Side-chain swaps in a minibinder against an archaeal PRC-barrel protein

The target is a PRC-barrel domain protein from Archaea, possibly one domain of a longer chain. Its site is made largely of strands, bordered by loops and helical residues.

Target sequence: MKMFATSLKGKRIMTTEGEELGDIDSIVVDTDSGGLQHVLIRPTESVDPKLFKTDSEGRLVLPFSGIKSVKDVVVMELK

Starting minibinder, 86 residues: GLVFIDKVIVSGRKRNAKATVRFVSEKGTDTFIFVFPFSEVGDLEVEDDNELVDPKNLMKAVISELIAEGMEEPKIVGRAILNLQN

In silico complex, binder last:
């Protein structure tokens, strides 16, 4: 399924285990291939950011490849 | 010279992409801000099965603007952060 990148803004990310991680803020693209590399997430208060890779603004850096479905909520599998 | 796309603000409301770009050469670093309407670069599309929408129109537009500004042999490298806005 295709959608516009701007429609991802503000969608919640949940894990396959049912944990809410936060909201989508930005995406990271490889400029040579156009490949989606990562999604940048504004985490919820319940998330310990030290358990995740974060950027300088405190956003979670999650691999785009972990996304399993994108509907009203984005479902992600973490290892 | 090398081209770094530091940030792209993709606005659904404004229907444009605003790219902050650095051109790095032996002469130093030049910084540019380019605004591209979706009619030129298209809406960026993503797929939920991890197949990528090729952003080549955006990359081509950046290269074309840099050449028009007199930058020699621009080559885009690295990753770009698409800051999403409605």
């Amino acid at each position: 399924m295709k959608m516009f990148a701007t429609s991802l803004k503000g969608k919640r990310i949940m894990t396959t285990e049912g944990e809410e991680l936060g909201d989508i803020d930005s995406i990271v693209v490889d400029t040579d291939s156009g490949g989606l590399q990562h999604v940048l997430i504004r985490p919820t208060e319940s998330v310990d950011p030290k358990l995740f890779k974060t950027d300088s603004e405190g956003r979670l850096v999650l691999p785009f490849s972990g996304i399993k479905s994108v509907k009203d909520v984005v479902v992600m599998e973490l290892k | 010279g090398l081209v770094f796309i530091d940030k792209v603000i993709v606005s659904g409301r404004k229907r444009n992409a605003k790219a902050t770009v650095r051109f790095v050469s032996e002469k130093g670093t030049d910084t540019f801000i380019f605004v591209f309407p979706f009619s030129e670069v298209g809406d960026l599309e993503v797929e939920d099965d991890n197949e990528l929408v090729d952003p080549k129109n955006l990359m081509k537009a950046v290269i074309s603007e840099l050449i028009a500004e007199g930058m020699e042999e621009p080559k885009i490298v690295g990753r770009a952060i698409l800051n999403l806005q409605n």

All structures and binding effects here are computed estimates that only experiments could confirm. Each design makes one swap in the parent, the best binder so far. Initially, binder residues Gly78, Ala80 and Leu82 form backbone hydrogen bonds with target Thr31, Val29 and Ile27.

Is predicted binding stronger or weaker with leucine in place of Gly78? Weaker. The glycine's backbone bonds to target Thr31, while the leucine design has no reliable placement. A side chain may crowd this close approach or strain the loop.

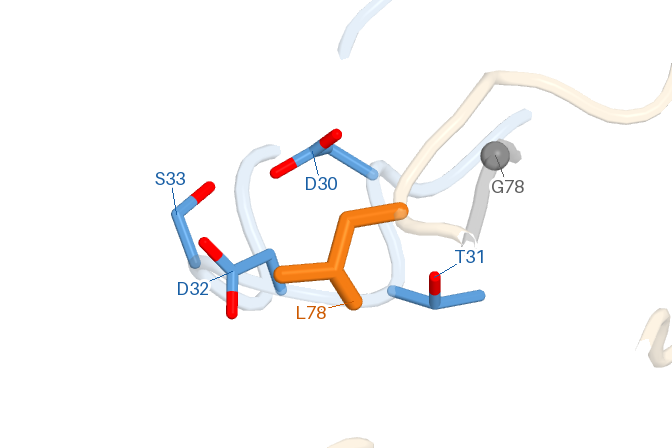
Leucine (orange) in place of Gly78 (gray), with target Asp30, Thr31 and Asp32 (blue). Throughout, dashed lines are the polar contacts of just the one model drawn; the text counts only contacts that most of the models share.

Does leucine in place of Arg79 make a tighter or looser binder? Looser, by prediction. Arginine lies against target Val28, and with leucine the docking becomes uncertain. Leucine should suit a valine neighbor, so that contact does not explain the loss.

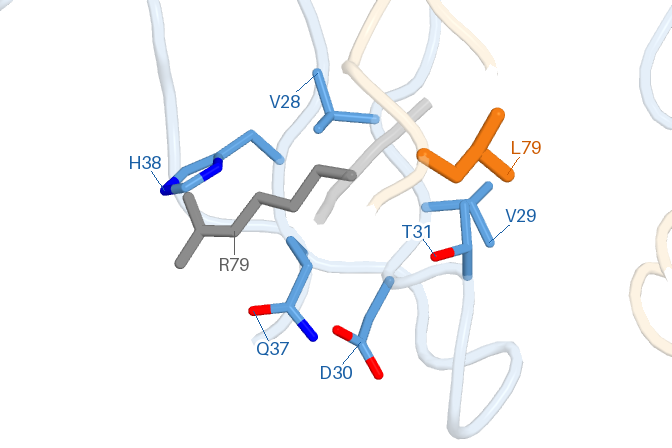
Leucine in place of Arg79, near target Val28 and Gln37.

What happens to binding with valine in place of Asp48? It is predicted to fall. This loop aspartate has no steady target contact, and the valine design finds no dependable fit, leaving the cause unclear.

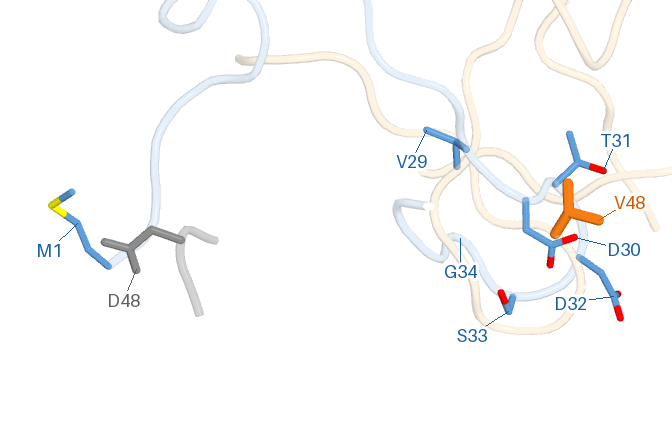
Valine in place of Asp48, with target Met1 and Val29 through Gly34.

Does lysine in place of Arg79 strengthen or weaken modelled binding? Neither; it is about equal, and the parent stays. Lysine rests on target Val28 as arginine does, plausibly because both have a long hydrocarbon stem.

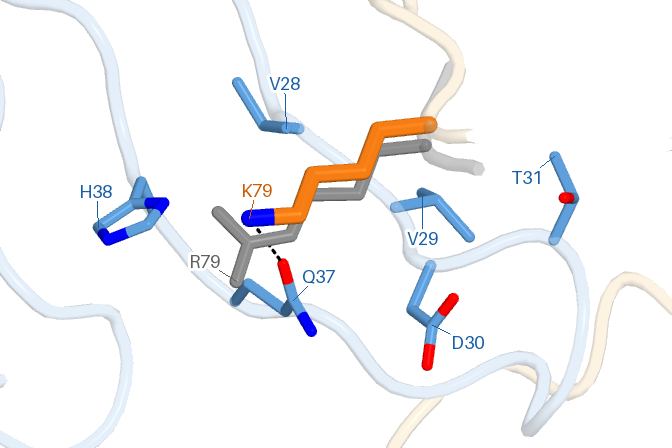
Lysine in place of Arg79, near target Val28 and Gln37.

Is the binder tighter or looser with methionine in place of Asn50? Neither; predicted affinity roughly matches the parent's, so the swap is dropped. The loop asparagine has no steady partner, whereas methionine reaches target Phe4 and Ser7. Binder Asp43 meanwhile loses Phe4, perhaps cancelling the gain.

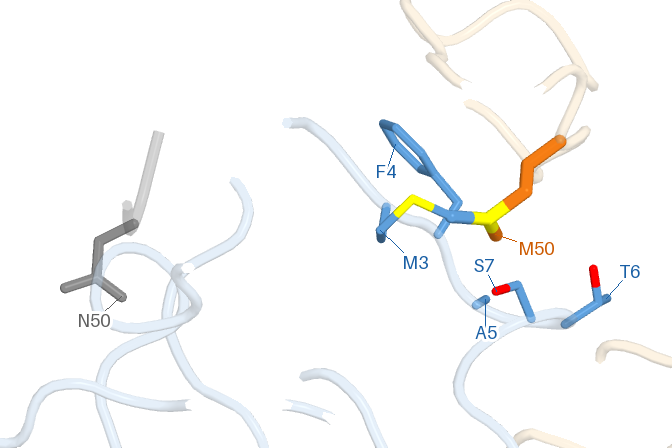
Methionine in place of Asn50, near target Phe4 and Ser7.

How does binding respond to lysine in place of Leu44? It is expected to drop. The loop leucine makes no lasting target contact, yet lysine leaves the complex poorly defined. The contacts offer no explanation.

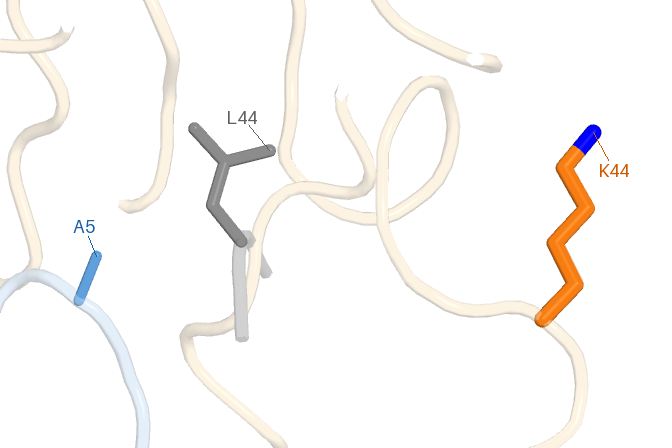
Lysine in place of Leu44, near target Ala5.

Is computed binding stronger or weaker with tyrosine in place of Leu84? Weaker. From the binder's last strand, leucine nestles among target Ala5, Lys9 and Ile27. Tyrosine yields no trustworthy arrangement, and its ring may fit that space poorly.

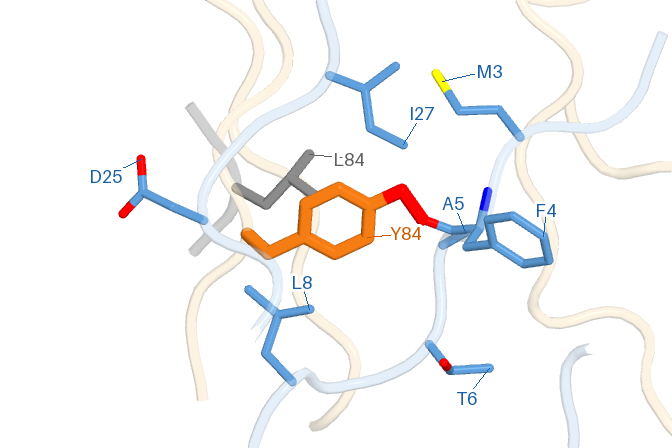
Tyrosine in place of Leu84, near target Ala5, Leu8 and Ile27.

Does isoleucine in place of Leu84 tighten or loosen the hold? It loosens the predicted hold. Leucine's fit against target Ala5, Lys9 and Ile27 again gives way to uncertain docking. Isoleucine is the same size but branches nearer the backbone, suggesting that shape matters here.

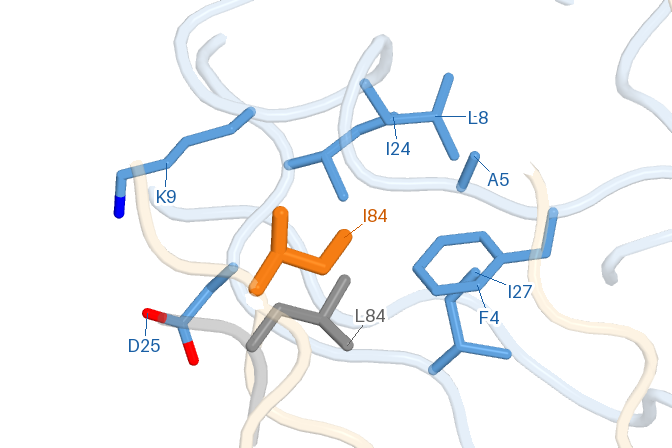
Isoleucine in place of Leu84, near target Ala5, Lys9 and Ile27.

What does isoleucine in place of Pro55 do to binding? Predicted binding rises greatly, and this design becomes the parent. Proline touches target Val29; isoleucine keeps that contact and adds Gly34. Binder Asn50 and Leu52 gain backbone hydrogen bonds with target Leu36 and Gly34, respectively, and binder Glu51 also meets Gly34. Removing proline's rigid ring may free this stretch to pair with the target's loop.

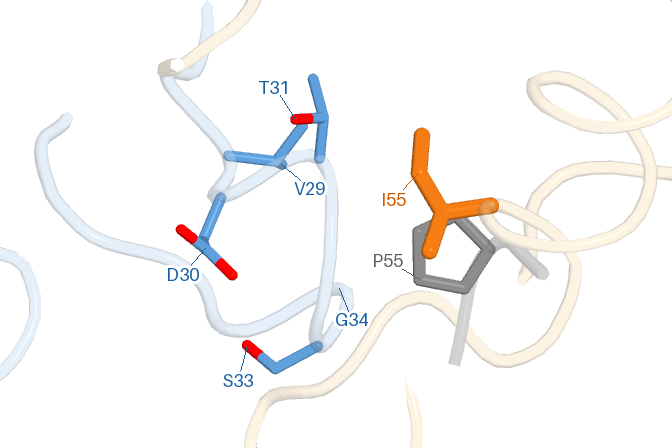
Isoleucine in place of Pro55, near target Val29 and Gly34.

Is binding stronger or weaker with isoleucine in place of Glu47? Far weaker, as modelled. This strand glutamate lies against target Lys2 and forms a salt bridge with it. The isoleucine design has no convincing placement, probably because the charge pairing is gone.

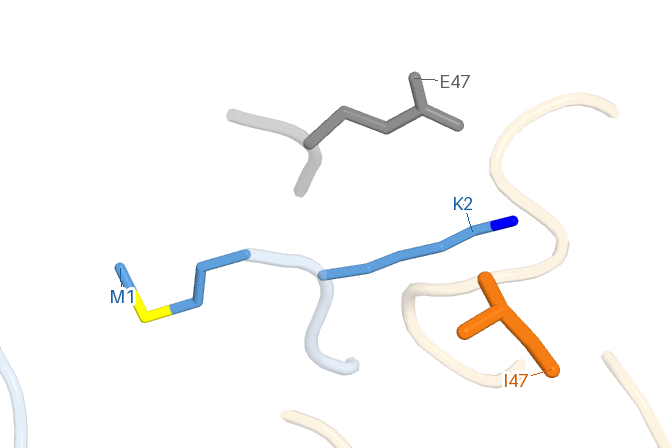
Isoleucine in place of Glu47, near target Met1 and Lys2.

Does threonine in place of Leu44 give a tighter or looser complex? Looser, by prediction. In this parent, leucine's backbone bonds to target Ala5; threonine has no steady contact, and the binder shifts. Binder Val10, Glu45 and Val46 lose contacts with target Thr6, Phe4 and Met3. Binder Leu52 gains target Phe4, and binder Asn83 bonds to target Asp25 and Ser26, apparently without making up the loss.

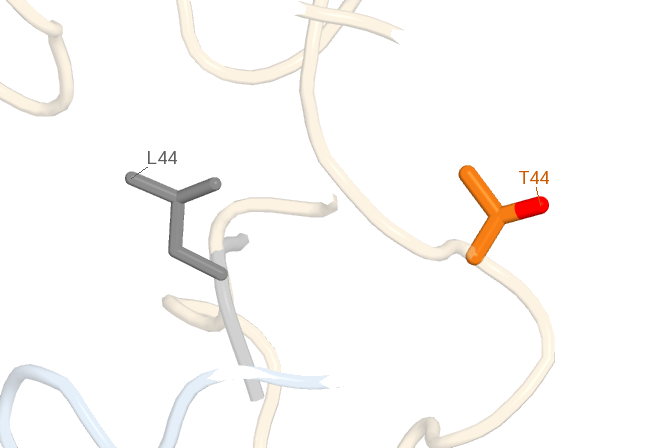
Threonine in place of Leu44, with no target residue close enough to draw.

What happens to binding with glutamate in place of Asp43? It is predicted to rise, making this the new parent. Both loop residues lean on target Phe4, while binder Glu51 loses its contact with target Gly34. The extra methylene may sit better against the ring, though the contacts do not settle this.

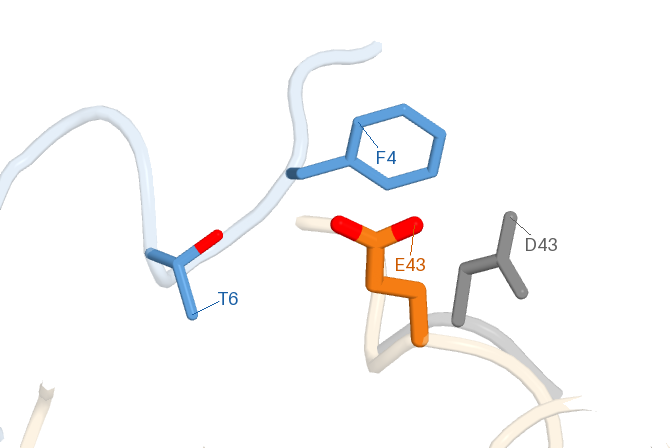
Glutamate in place of Asp43, near target Phe4 and Thr6.

Does arginine in place of Ile76 strengthen or weaken binding? It sharply weakens computed binding. The strand isoleucine rests on target Thr31, and arginine leaves the binder's position unresolved. A long, charged side chain may be a poor substitute for compact nonpolar packing.

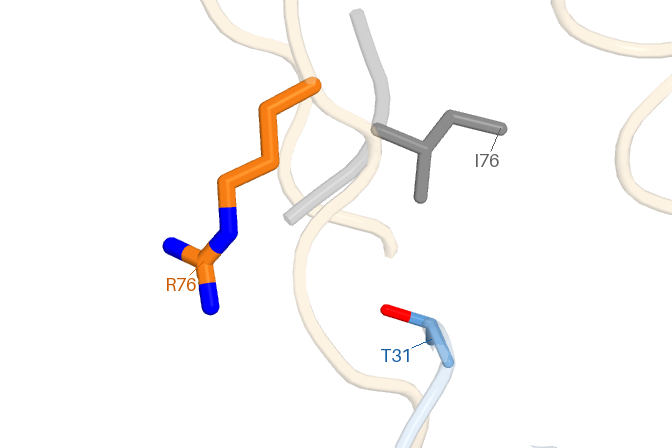
Arginine in place of Ile76, near target Thr31.

Is the present parent tighter or looser with valine in place of Asp48? Far tighter, by prediction, and the swap is carried forward. Aspartate only grazes target Met1, whereas valine forms a backbone hydrogen bond with it and meets the nonpolar target Val70. Binder Asp49 also bonds to Met1's backbone, and binder Glu51 settles against target Phe64 and Ser65 as binder Asn50 leaves Phe64. The same swap hurts the starting design, so the intervening swaps at 55 and 43 may have brought this loop within reach of a hydrophobic partner.

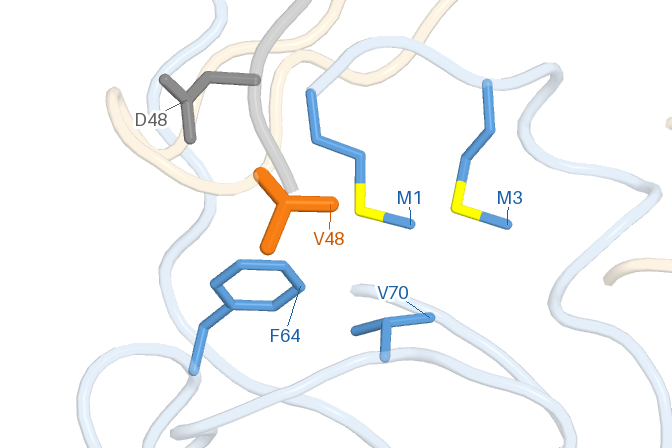
Valine in place of Asp48, near target Met1, Phe64 and Val70.

How does binding respond now to leucine in place of Arg79? It is expected to stay about level, and the parent is kept. Arginine touches target Val28, Val29 and Gln37; leucine touches Val28 and Asp30. The broader interface may now tolerate a swap that costs the starting design.

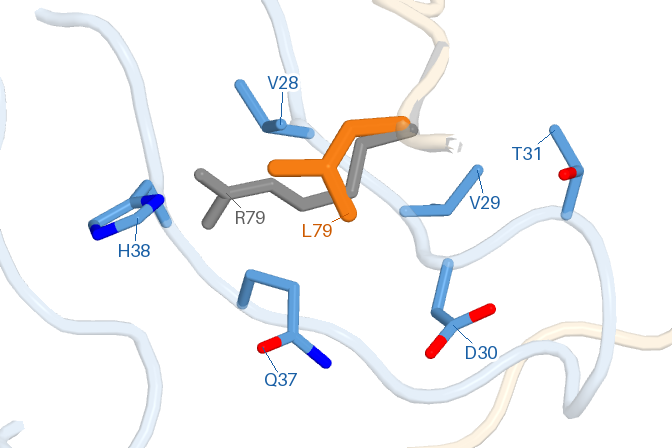
Leucine in place of Arg79, near target Val28, Asp30 and Gln37.

Is modelled binding stronger or weaker with threonine in place of Ile81? Much weaker. This strand isoleucine presses against target Leu40, and threonine gives no dependable complex. Being smaller and polar, it probably covers that hydrophobic spot poorly.

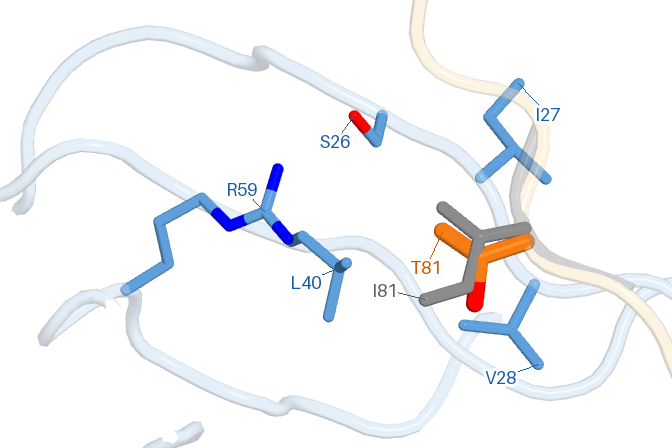
Threonine in place of Ile81, near target Val28 and Leu40.

Does lysine in place of Gly12 make the binder tighter or looser? Looser, as computed. The loop glycine just brushes target Thr6, and lysine makes fuller contact. However, binder Val48, Glu51 and Val53 lose packing against target Val70, Ser65 and Gly34, suggesting that the added bulk disturbs the fit elsewhere.

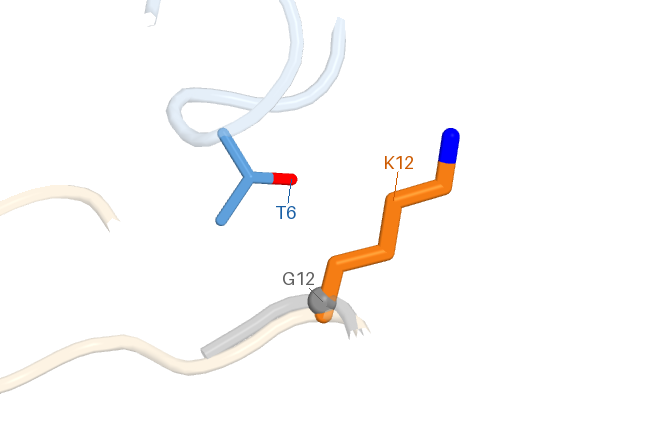
Lysine in place of Gly12, near target Thr6.

The best design overall carries isoleucine in place of Pro55, glutamate in place of Asp43 and valine in place of Asp48. It is predicted to bind far better than the start.

Final sequence: GLVFIDKVIVSGRKRNAKATVRFVSEKGTDTFIFVFPFSEVGELEVEVDNELVDIKNLMKAVISELIAEGMEEPKIVGRAILNLQN

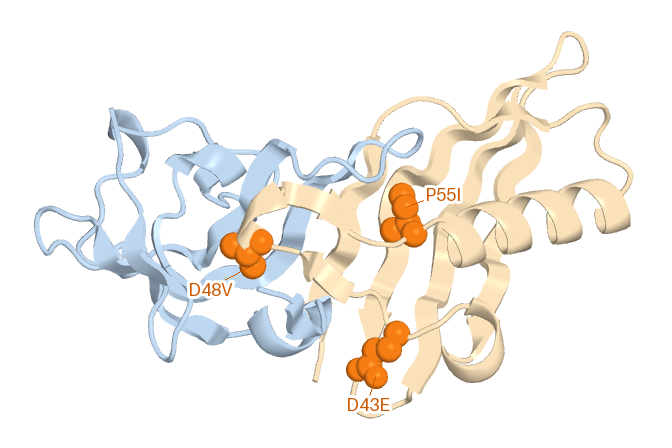
The final complex, with the target pale blue, the binder pale orange, and binder Glu43, Val48 and Ile55 as orange spheres.

What does this target want from a binder? The predictions favor backbone pairing along three stretches: binder 44 to 48 with target Met1, Met3 and Ala5; binder 51 and 53 with target Leu36 and Gly34; and binder 78 to 84 with target Asp25 through Thr31. Around these they favor aliphatic binder side chains: Val48 against Val70, Ile55 and Ile76 against Thr31, Ile81 against Leu40, and Leu84 against Ala5 and Lys9. Val48 helps only in the parent that already carries Ile55 and Glu43.

They also favor glutamate at 47 for target Lys2, glutamate at 43 beside target Phe4, and leucine at 44. Position 79 accepts arginine or lysine at the start, and leucine only in the broader interface. The swaps to avoid, by these predictions, are bulk at Gly12 or Gly78, proline at 55, polar or charged replacements at 44, 76 or 81, loss of the charge at 47, and a reshaped side chain at 84.